Student: A histidine in a loop of the target sits between this antibody's VH and VL domains. The target is small ribosomal subunit protein uS8 from Nitrosomonas eutropha: MCMTDPIADMLTRIRNAQAAEKKEVKIPSSKLKKAILKILKDEGYIESYQEIVSDGKLSVDICLKYFNGGPVISSLTRISKPGLRRYSSRNNLPKVMHGLGIAIVSTSKGVMTERSARAGGVGGELLCIVA

The starting Fv is: VH: EVQLVQSGAEVKKPGSSVKVSCKASGGSFSSYAYSWVRQAPGQGLEWMGAILPELGVKNYAQKFQGRVTITADESTSTAYMELSSLRSEDTAVYYCARLDVWRGIIDYWGQGTLVTVSS VL: NFMLTQPHSVSESPGKTVTISCTRSSGSIKEYLVQWYQQRPGSAPTTVIYENTKRPSGVPDRFSGSIDSSSNSASLTISGLKTEDEADYYCQSDGTYNSEAVFGGGTKLTVL

Here is the predicted structure of the unmutated complex.
């Protein structure tokens, strides 16, 4: 299982769709992907997402967000990967500041931003940084 | 030991552009963010934008969108802020500041660059 | 975005304690880290508090920071005031996604 990274795949598909100026991108559904997409929606990086059935399989349609002719998401960086997991205590979570992005963390209390993890007193696996 | 040394004071005419440099010495460059903050005479601090060279990301304050360009040159360890279409209200001291995104601290400030916009 | 509101000025005598407030207009102050900067006349700012309560090396322990979730505010407290503490003080915090760094309007501290 360490040979496949479904989160990196989702981030790559989003990145490629933005480069091609597409309005939407479809990906295979999973709980972890939907949790990340909820954060991206709530933080304003994507317009929306919706789980659908496509060809008998559960998928997610992601509606991409653009501003002033360019994508709202300028960077998507996969931090923790199969074969090189990155974990941080609540005190060592990155403090991505000055509008340079957010860090998304998988914690015992769920998937959340590093700010929310810090406020809730938890650390976890550092999944990605979005800017 | 770490220093942020900015380019010297400039006098500019309205409608022109200014490009302020901020050279980092005594430490790593690309793994830190470089934030630009200005201060008009007798006024408070106003954030303009920032760049994080390692991740290739930057952000600008909405007020300056379309007029400001922030860049970095890793080979010279220098961050730049360019402000175009200058107006008299752009007269200010422009500071660069180094942000450690892992620690959440601005640990060094440049000495400031006075830009005076007058006819 | 949001605003950080500080009193325009405060004054207090040497040896006393002063507290400078910083109230956040929207979003939870607890969720976003607060920094405090000191700026003496004619000088660049320097950091005196980061991550709400932490002091950089070299900052005296008479400088302390705190957060009050109920009033959605941060505070800088300076005890044992010295004349060298006379300066402008700015709080700073961040907003949500794609937002800006925001500075408070600044507070002039006079030590009488």
């Amino acid at each position: 299982m360490c040979m496949t990274d479904p989160i990196a795949d989702m981030l790559t598909r989003i990145r490629n769709a933005q480069a091609a100026e597409k309005k939407e991108v479809k990906i295979p559904s999973s709980k972890l992907k939907k949790a990340i997409l909820k954060i991206l929606k709530d933080e304003g990086y994507i317009e929306s997402y919706q789980e659908i059935v496509s060809d008998g399989k559960l998928s997610v349609d992601i509606c991409l967000k653009y501003f002033n002719g360019g994508p709202v998401i300028s960077s998507l960086t996969r931090i923790s990967k199969p074969g090189l997991r990155r974990y941080s205590s609540r005190n060592n979570l990155p403090k991505v500041m000055h509008g340079l992005g957010i860090a998304i963390v998988s914690t015992s209390k769920g998937v959340m931003t590093e700010r929310s993890a810090r406020a809730g007193g938890v650390g976890g696996e550092l999944l990605c940084i979005v800017a | 030991e770490v220093q942020l040394v900015q380019s010297g004071a400039e006098v500019k005419k309205p409608g022109s552009s200014v490009k302020v440099s901020c050279k980092a010495s005594g430490g790593s460059f690309s793994s830190y963010a470089y934030s630009w903050v200005r201060q008009a005479p007798g006024q408070g601090l106003e954030w303009m934008g920032a760049i994080l060279p390692e991740l290739g990301v930057k952000n600008y304050a909405q007020k300056f969108q379309g007029r400001v360009t922030i860049t970095a040159d890793e080979s010279t360890s220098t961050a730049y802020m360019e402000l175009s279409s200058l107006r008299s209200e752009d007269t200010a001291v422009y500071y660069c500041a180094r942000l450690d995104v892992w620690r959440g601290i601005i640990d060094y400030w440049g000495q400031g660059t006075l830009v005076t916009v007058s006819s | 975005n949001f605003m950080l509101t500080q009193p325009h000025s405060v004054s207090e005598s040497p040896g006393k304690t002063v507290t400078i407030s910083c109230t956040r207009s929207s979003g939870s102050i607890k969720e976003y880290l607060v920094q405090w900067y000191q700026q003496r006349p004619g000088s660049a700012p320097t950091t005196v508090i980061y991550e709400n309560t932490k002091r950089p090396s070299g900052v005296p322990d008479r400088f302390s920071g705190s957060i009050d979730s109920s009033s959605n505010s941060a505070s800088l407290t300076i005890s044992g005031l010295k004349t060298e503490d006379e300066a402008d003080y700015y709080c700073q915090s961040d907003g949500t996604y794609n937002s800006e760094a925001v500075f408070g309007g600044g507070t002039k501290l006079t030590v009488l």

How should I read this interface?

Tutor: Every structure and binding effect we discuss is computed, not measured. Numbering runs sequentially along each chain; binder residues carry VH or VL, and the rest are the target's. Your histidine is His98, which hydrogen-bonds to VH Ser35 and nestles against VH Trp47, VH Leu99 and VH Ile106. We compare each variant with the parent sequence, meaning the best design so far.

Student: Should I expect VL Ser99→Leu to boost binding?

Tutor: No, expect a steep decline. This CDR-L3 serine lightly brushes His98 and Gly99. With leucine, no reliable pose emerges, so there are no new contacts to interpret. The position may lack room for a larger side chain.

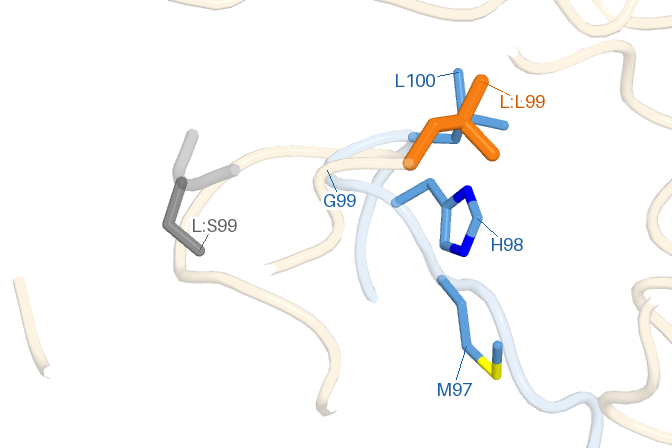
VL Ser99→Leu overlaid on the parent's pose near His98 and Gly99, with the old side chain gray, the new one orange and target residues blue. The close-ups each come from a single predicted structure, whose polar contacts are dashed; the description keeps to bonds found in a majority of the models.

Student: Would VL Glu31→Tyr be worth keeping?

Tutor: Not especially; predicted binding barely changes. In CDR-L1, glutamate grazes Arg115, whereas tyrosine rests against Ser116 and Ala119. The added contact brings no evident benefit, so glutamate stays.

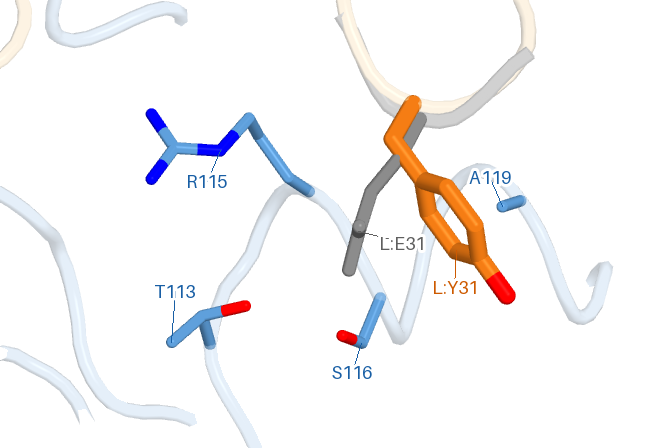
VL Glu31→Tyr beside Arg115, Ser116 and Ala119.

Student: How does VL Glu100→Arg alter recognition of the target?

Tutor: Predicted recognition improves, and this becomes the parent sequence. The CDR-L3 glutamate has no lasting contact, while arginine just reaches Tyr45, Val72, Ser74, Gly99 and Ala131. Elsewhere, VH Glu54 gains a salt bridge to Arg86. Ala131 ends the target chain, so a positive charge may suit its terminal carboxylate, though such light contacts leave that uncertain.

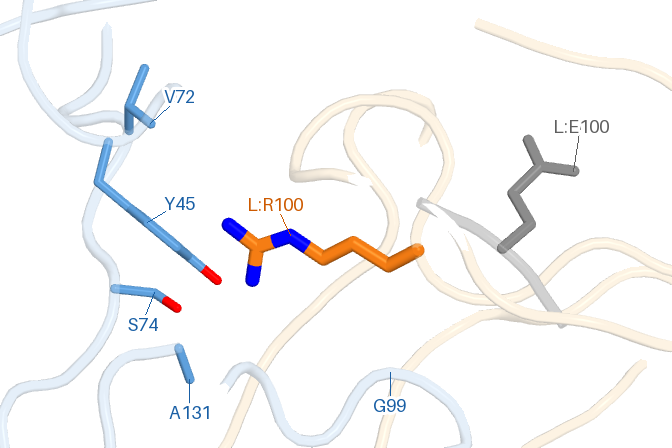
VL Glu100→Arg with Tyr45, Val72, Ser74, Gly99 and Ala131.

Student: Is VH Leu99→Val likely to strengthen binding?

Tutor: No, expect about the same. Both side chains lie against His98 from CDR-H3, while nearby VH Val101 trades Pro94 for Val96. A smaller aliphatic residue seems adequate, but the parent keeps leucine.

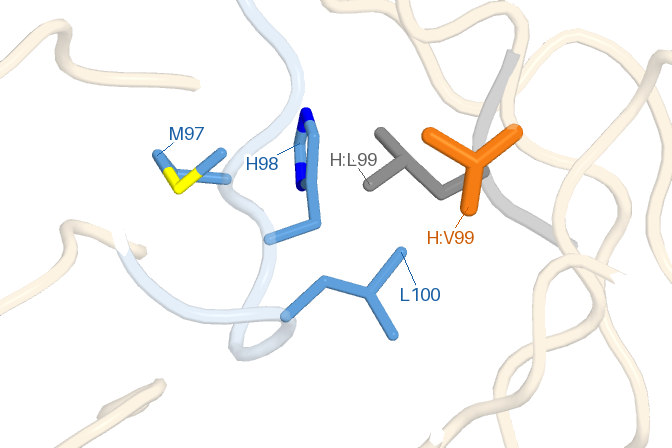
VH Leu99→Val near Met97, His98 and Leu100.

Student: Would VH Val57→Leu with VL Arg100→Met be worth adopting?

Tutor: No, predicted binding declines. In CDR-H2, leucine meets Leu100 and Ile129 just as valine does. Methionine settles on Gly99 in place of arginine's broad, light reach, and the VH Glu54 salt bridge to Arg86 disappears. Losing arginine is a plausible cause, but the effects of the two changes can't be separated.

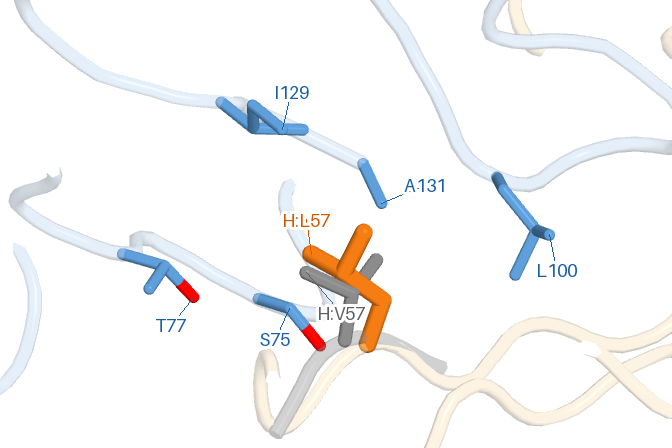
VH Val57→Leu near Thr77, Leu100 and Ile129.

Student: What do VH Trp102→Glu and VH Gly104→Phe do to recognition?

Tutor: Modelled recognition worsens sharply. The CDR-H3 tryptophan lies against Asn92, and its backbone hydrogen-bonds to Lys95; glutamate only skims Lys95. Phenylalanine presses on Lys95, Val96 and Met97, where glycine hardly makes contact, and the Arg86 salt bridge is lost. Removing the tryptophan ring, constraining the loop, or both could be responsible.

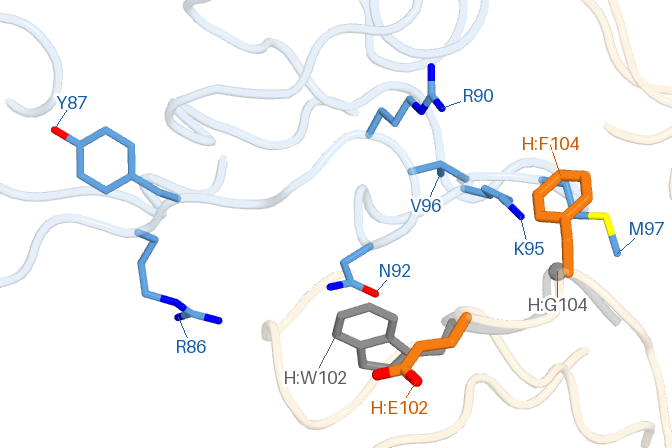
VH Trp102→Glu and VH Gly104→Phe with Asn92, Lys95, Val96 and Met97.

Student: Should I expect a boost from VH Ile106→Thr plus VL Tyr32→Asp?

Tutor: No, expect a decline. Isoleucine sits against His98 and tyrosine against Arg115, and each smaller, more polar replacement scarcely reaches its partner. Aspartate forms no salt bridge with Arg115 despite its charge. Lost packing at either site could explain the result.

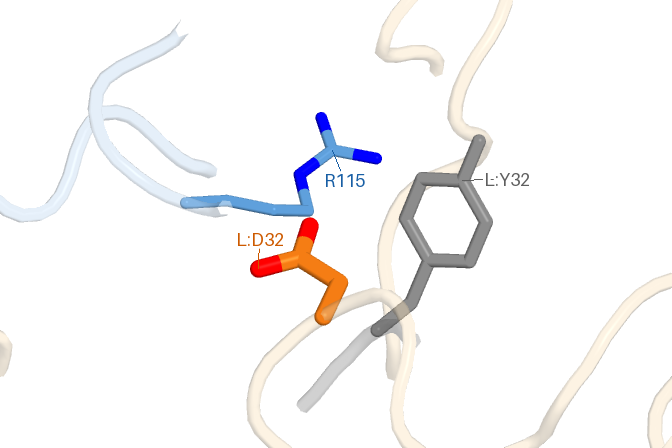
VL Tyr32→Asp beside Arg115.

Student: Would VH Gly104→Asp alone be worth keeping?

Tutor: No, predicted binding falls a long way. Glycine brushes Lys95 and Met97, while aspartate leans on Lys95 without a salt bridge. Contacts even grow elsewhere, so they don't explain the drop. Since both variants replacing this glycine fare badly, CDR-H3 may need its small size or backbone freedom.

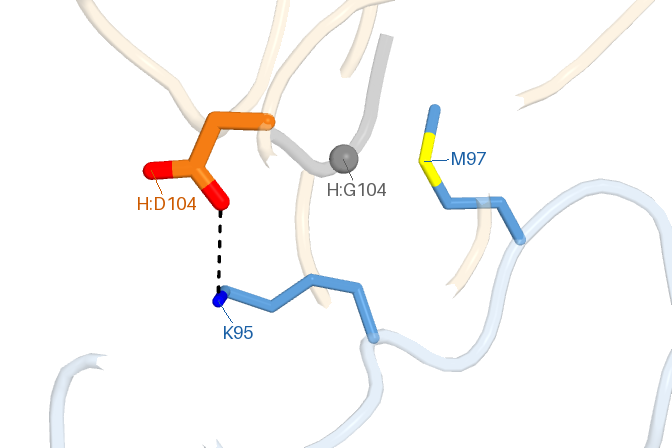
VH Gly104→Asp near Lys95 and Met97.

Student: How does recognition respond to VH Ala50→Tyr with VL Arg100→Leu?

Tutor: It is predicted to worsen. The CDR-H2 alanine contacts Leu100; tyrosine keeps that, reaches Gly99 and hydrogen-bonds to the Leu100 backbone. The new VL leucine also meets Gly99. These gains may be outweighed by crowding from the ring or by the loss of arginine.

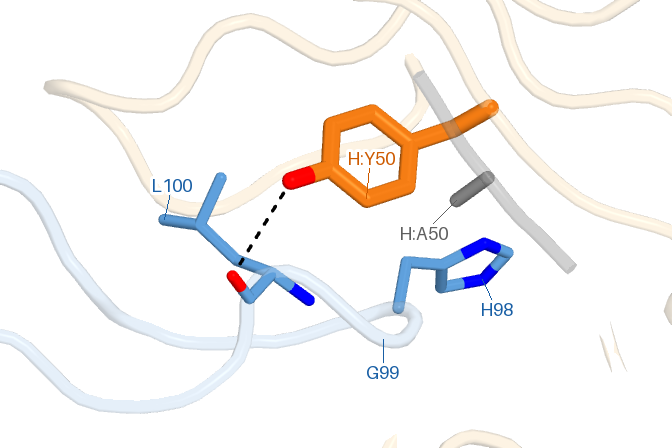
VH Ala50→Tyr beside His98, Gly99 and Leu100.

Student: Are VH Asn59→Phe and VL Thr96→Arg likely to help binding?

Tutor: No, a decline is likely. Asparagine hydrogen-bonds to Ser74 and the Gly99 backbone, whereas phenylalanine offers only packing, against Leu100 and Ala131. Threonine grazes Glu43, while arginine forms a salt bridge with it and bonds to the Asp42 backbone. Those additions may not repay the asparagine's lost bonds, though neither change is isolated.

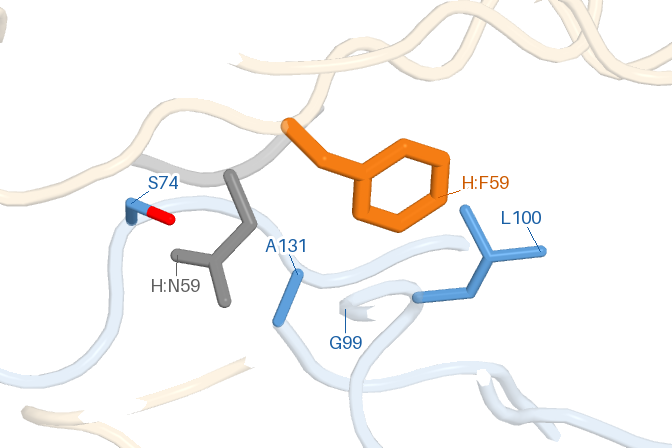
VH Asn59→Phe with Ser74, Gly99, Leu100 and Ala131.

Student: If VH Asn59→Asp and VL Arg100→Phe were adopted, would they be worth keeping?

Tutor: No, computed binding is far poorer. Aspartate touches Gly99 but loses asparagine's hydrogen bonds, and phenylalanine finds no stable partner. The Arg86 salt bridge goes, as does the bond from VL Asp94 to the His98 backbone. Neither replacement tried at VH 59 has a side-chain hydrogen-bond donor, which suggests the amide matters, but losing arginine may contribute too.

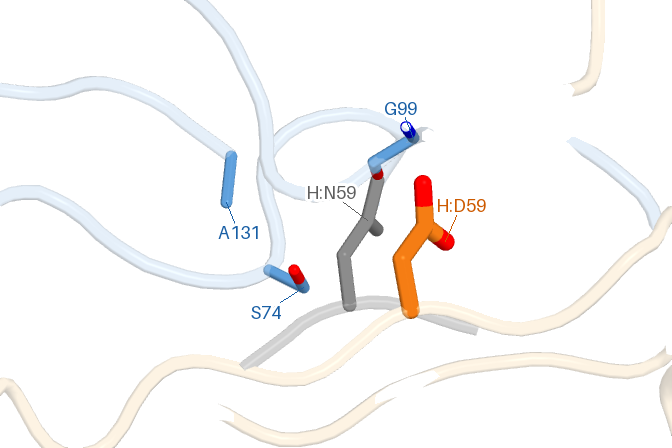
VH Asn59→Asp near Ser74, Gly99 and Ala131.

Student: How does VL Tyr32→Gln affect recognition?

Tutor: Predicted recognition worsens. Tyrosine rests against Arg115, which glutamine, like aspartate earlier, hardly reaches. This change stands alone, so it is better evidence that a broad aromatic face suits that helix arginine.

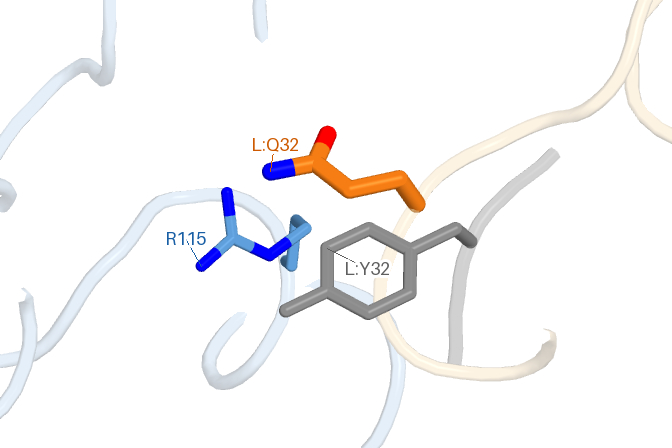
VL Tyr32→Gln beside Arg115.

Student: Should I expect VL Tyr97→His with VL Asn98→Pro to boost binding?

Tutor: Yes, a boost is predicted, and both join VL Arg100 in the parent sequence. Tyrosine contacts Tyr45 and Val72, whereas histidine sits against Gly44. Neither asparagine nor proline has a lasting target contact. Proline might steady CDR-L3, or histidine might fit better; the contacts don't settle which.

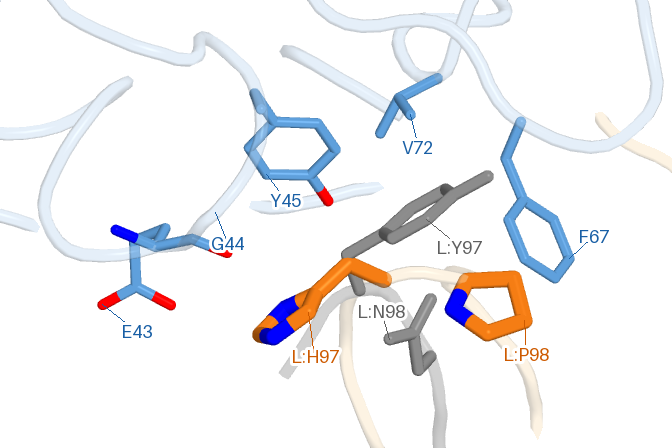
VL Tyr97→His and VL Asn98→Pro near Gly44, Tyr45 and Val72.

Student: Is VH Leu99→Trp worth adopting?

Tutor: No, predicted binding drops heavily. Leucine now fits against Val96, Met97 and His98. Tryptophan keeps His98 and gains Lys95, including a hydrogen bond to its backbone, but gives up Val96 and Met97. With valine tolerated earlier, this space seems suited to a modest aliphatic side chain.

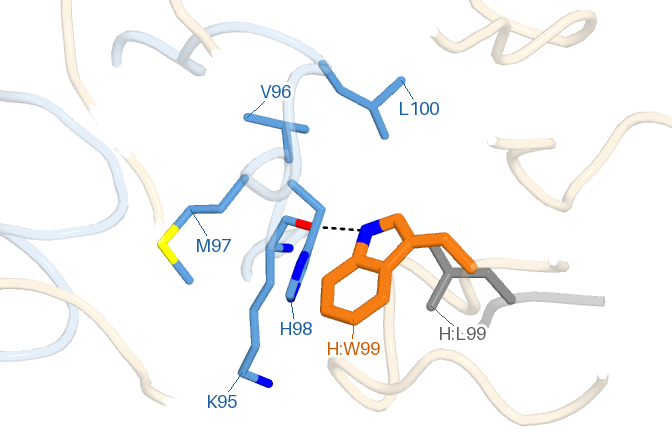
VH Leu99→Trp with Lys95, Val96, Met97 and His98.

Student: What does VL Thr96→Leu do to recognition?

Tutor: Modelled recognition is essentially unchanged, so threonine stays. Either residue contacts Ile102. Elsewhere, VL His97 gains Tyr45, while VH Asn59 gains Leu100 but loses Ala131 and its bond to Ser74. These shifts may offset each other.

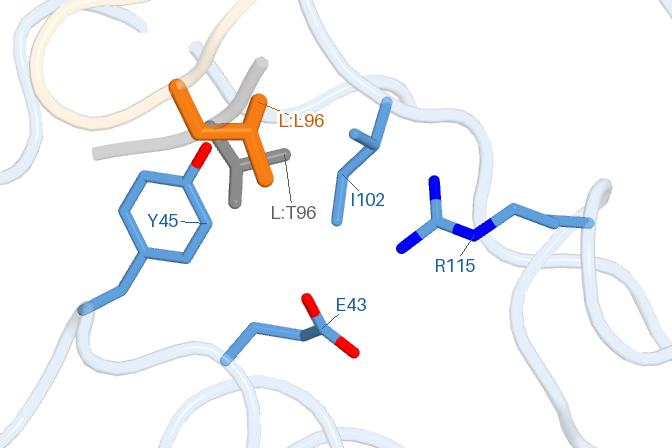
VL Thr96→Leu near Glu43, Tyr45 and Ile102.

Student: Should VH Arg103→Lys strengthen binding?

Tutor: No, expect no real change, and the parent keeps arginine. Both residues are positively charged and only skim Lys95, so this swap probably disturbs little in CDR-H3.

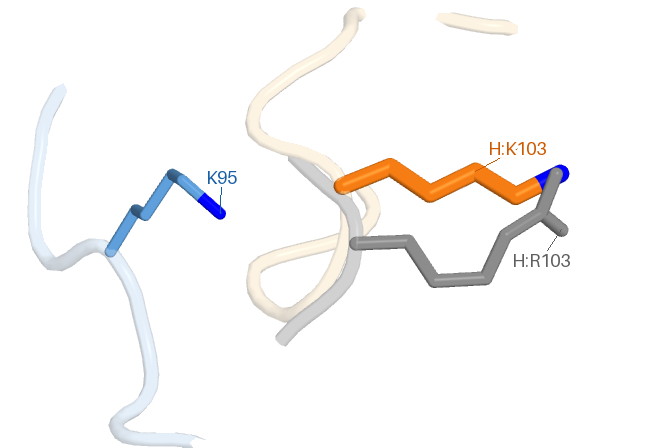
VH Arg103→Lys beside Lys95.

Student: Would VL Glu51→Thr be worth keeping?

Tutor: Not especially; predicted binding holds about level, and glutamate stays. From CDR-L2, it forms a salt bridge with Lys95, while threonine merely brushes Lys95 and Val96. The bridge appears dispensable, perhaps because pairing the charges barely repays the cost of taking them out of water.

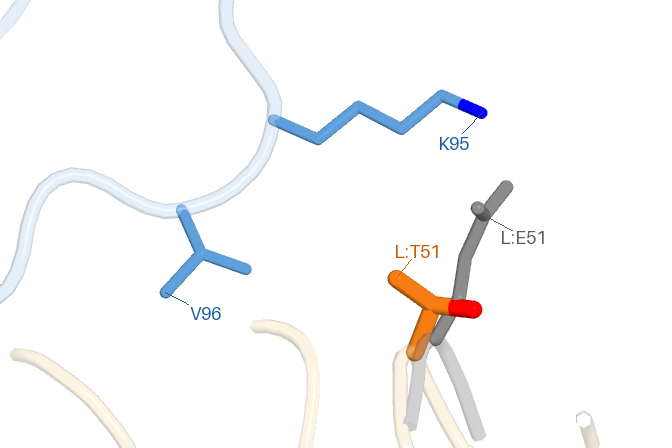
VL Glu51→Thr near Lys95 and Val96.

Student: Which design comes out best overall?

Tutor: The one carrying VL Tyr97→His, VL Asn98→Pro and VL Glu100→Arg, all in CDR-L3. It is predicted to bind far better than the start, and its interface is modelled with confidence: VH: EVQLVQSGAEVKKPGSSVKVSCKASGGSFSSYAYSWVRQAPGQGLEWMGAILPELGVKNYAQKFQGRVTITADESTSTAYMELSSLRSEDTAVYYCARLDVWRGIIDYWGQGTLVTVSS VL: NFMLTQPHSVSESPGKTVTISCTRSSGSIKEYLVQWYQQRPGSAPTTVIYENTKRPSGVPDRFSGSIDSSSNSASLTISGLKTEDEADYYCQSDGTHPSRAVFGGGTKLTVL

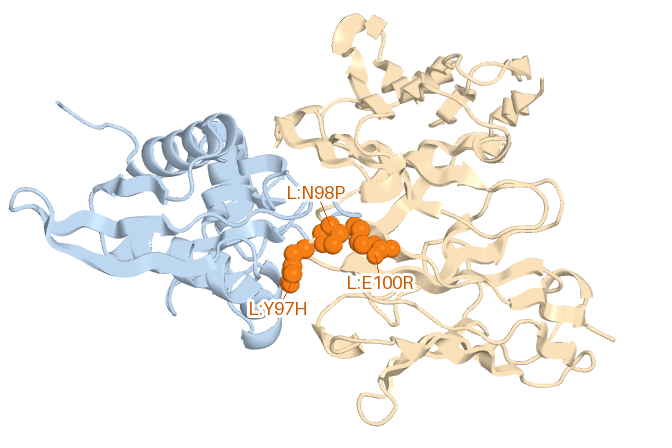
The whole final complex, with the target pale blue, the binder pale orange and side chains that differ from the start as orange spheres.

Student: So what does this target want from a binder?

Tutor: The predictions favor a close fit around its loop from Asn92 to Leu100. His98 takes hydrogen bonds from VH Ser35 and VL Gln92, amid nonpolar VH Trp47, VH Leu99 and VH Ile106. VH Val101 pairs backbone to backbone with Lys95 and Val96, VH Trp102 covers Asn92 through Pro94, and VL Asp94 bonds to the backbone of Met97 and His98.

They favor a modest aliphatic residue at VH 99, glycine at VH 104, a small serine at VL 99 and tyrosine at VL 32 against Arg115. CDR-L3 does best with arginine at VL 100 and the histidine-proline pair at VL 97 and 98. Paired changes suggest, less firmly, keeping the amide of VH Asn59 and the small VH Ala50.

They disfavor bulky replacements at VH 99 or VL 99, replacing VH Gly104, and trading large packing side chains for smaller polar ones. Extra contacts or a new salt bridge are not enough on their own to expect better binding.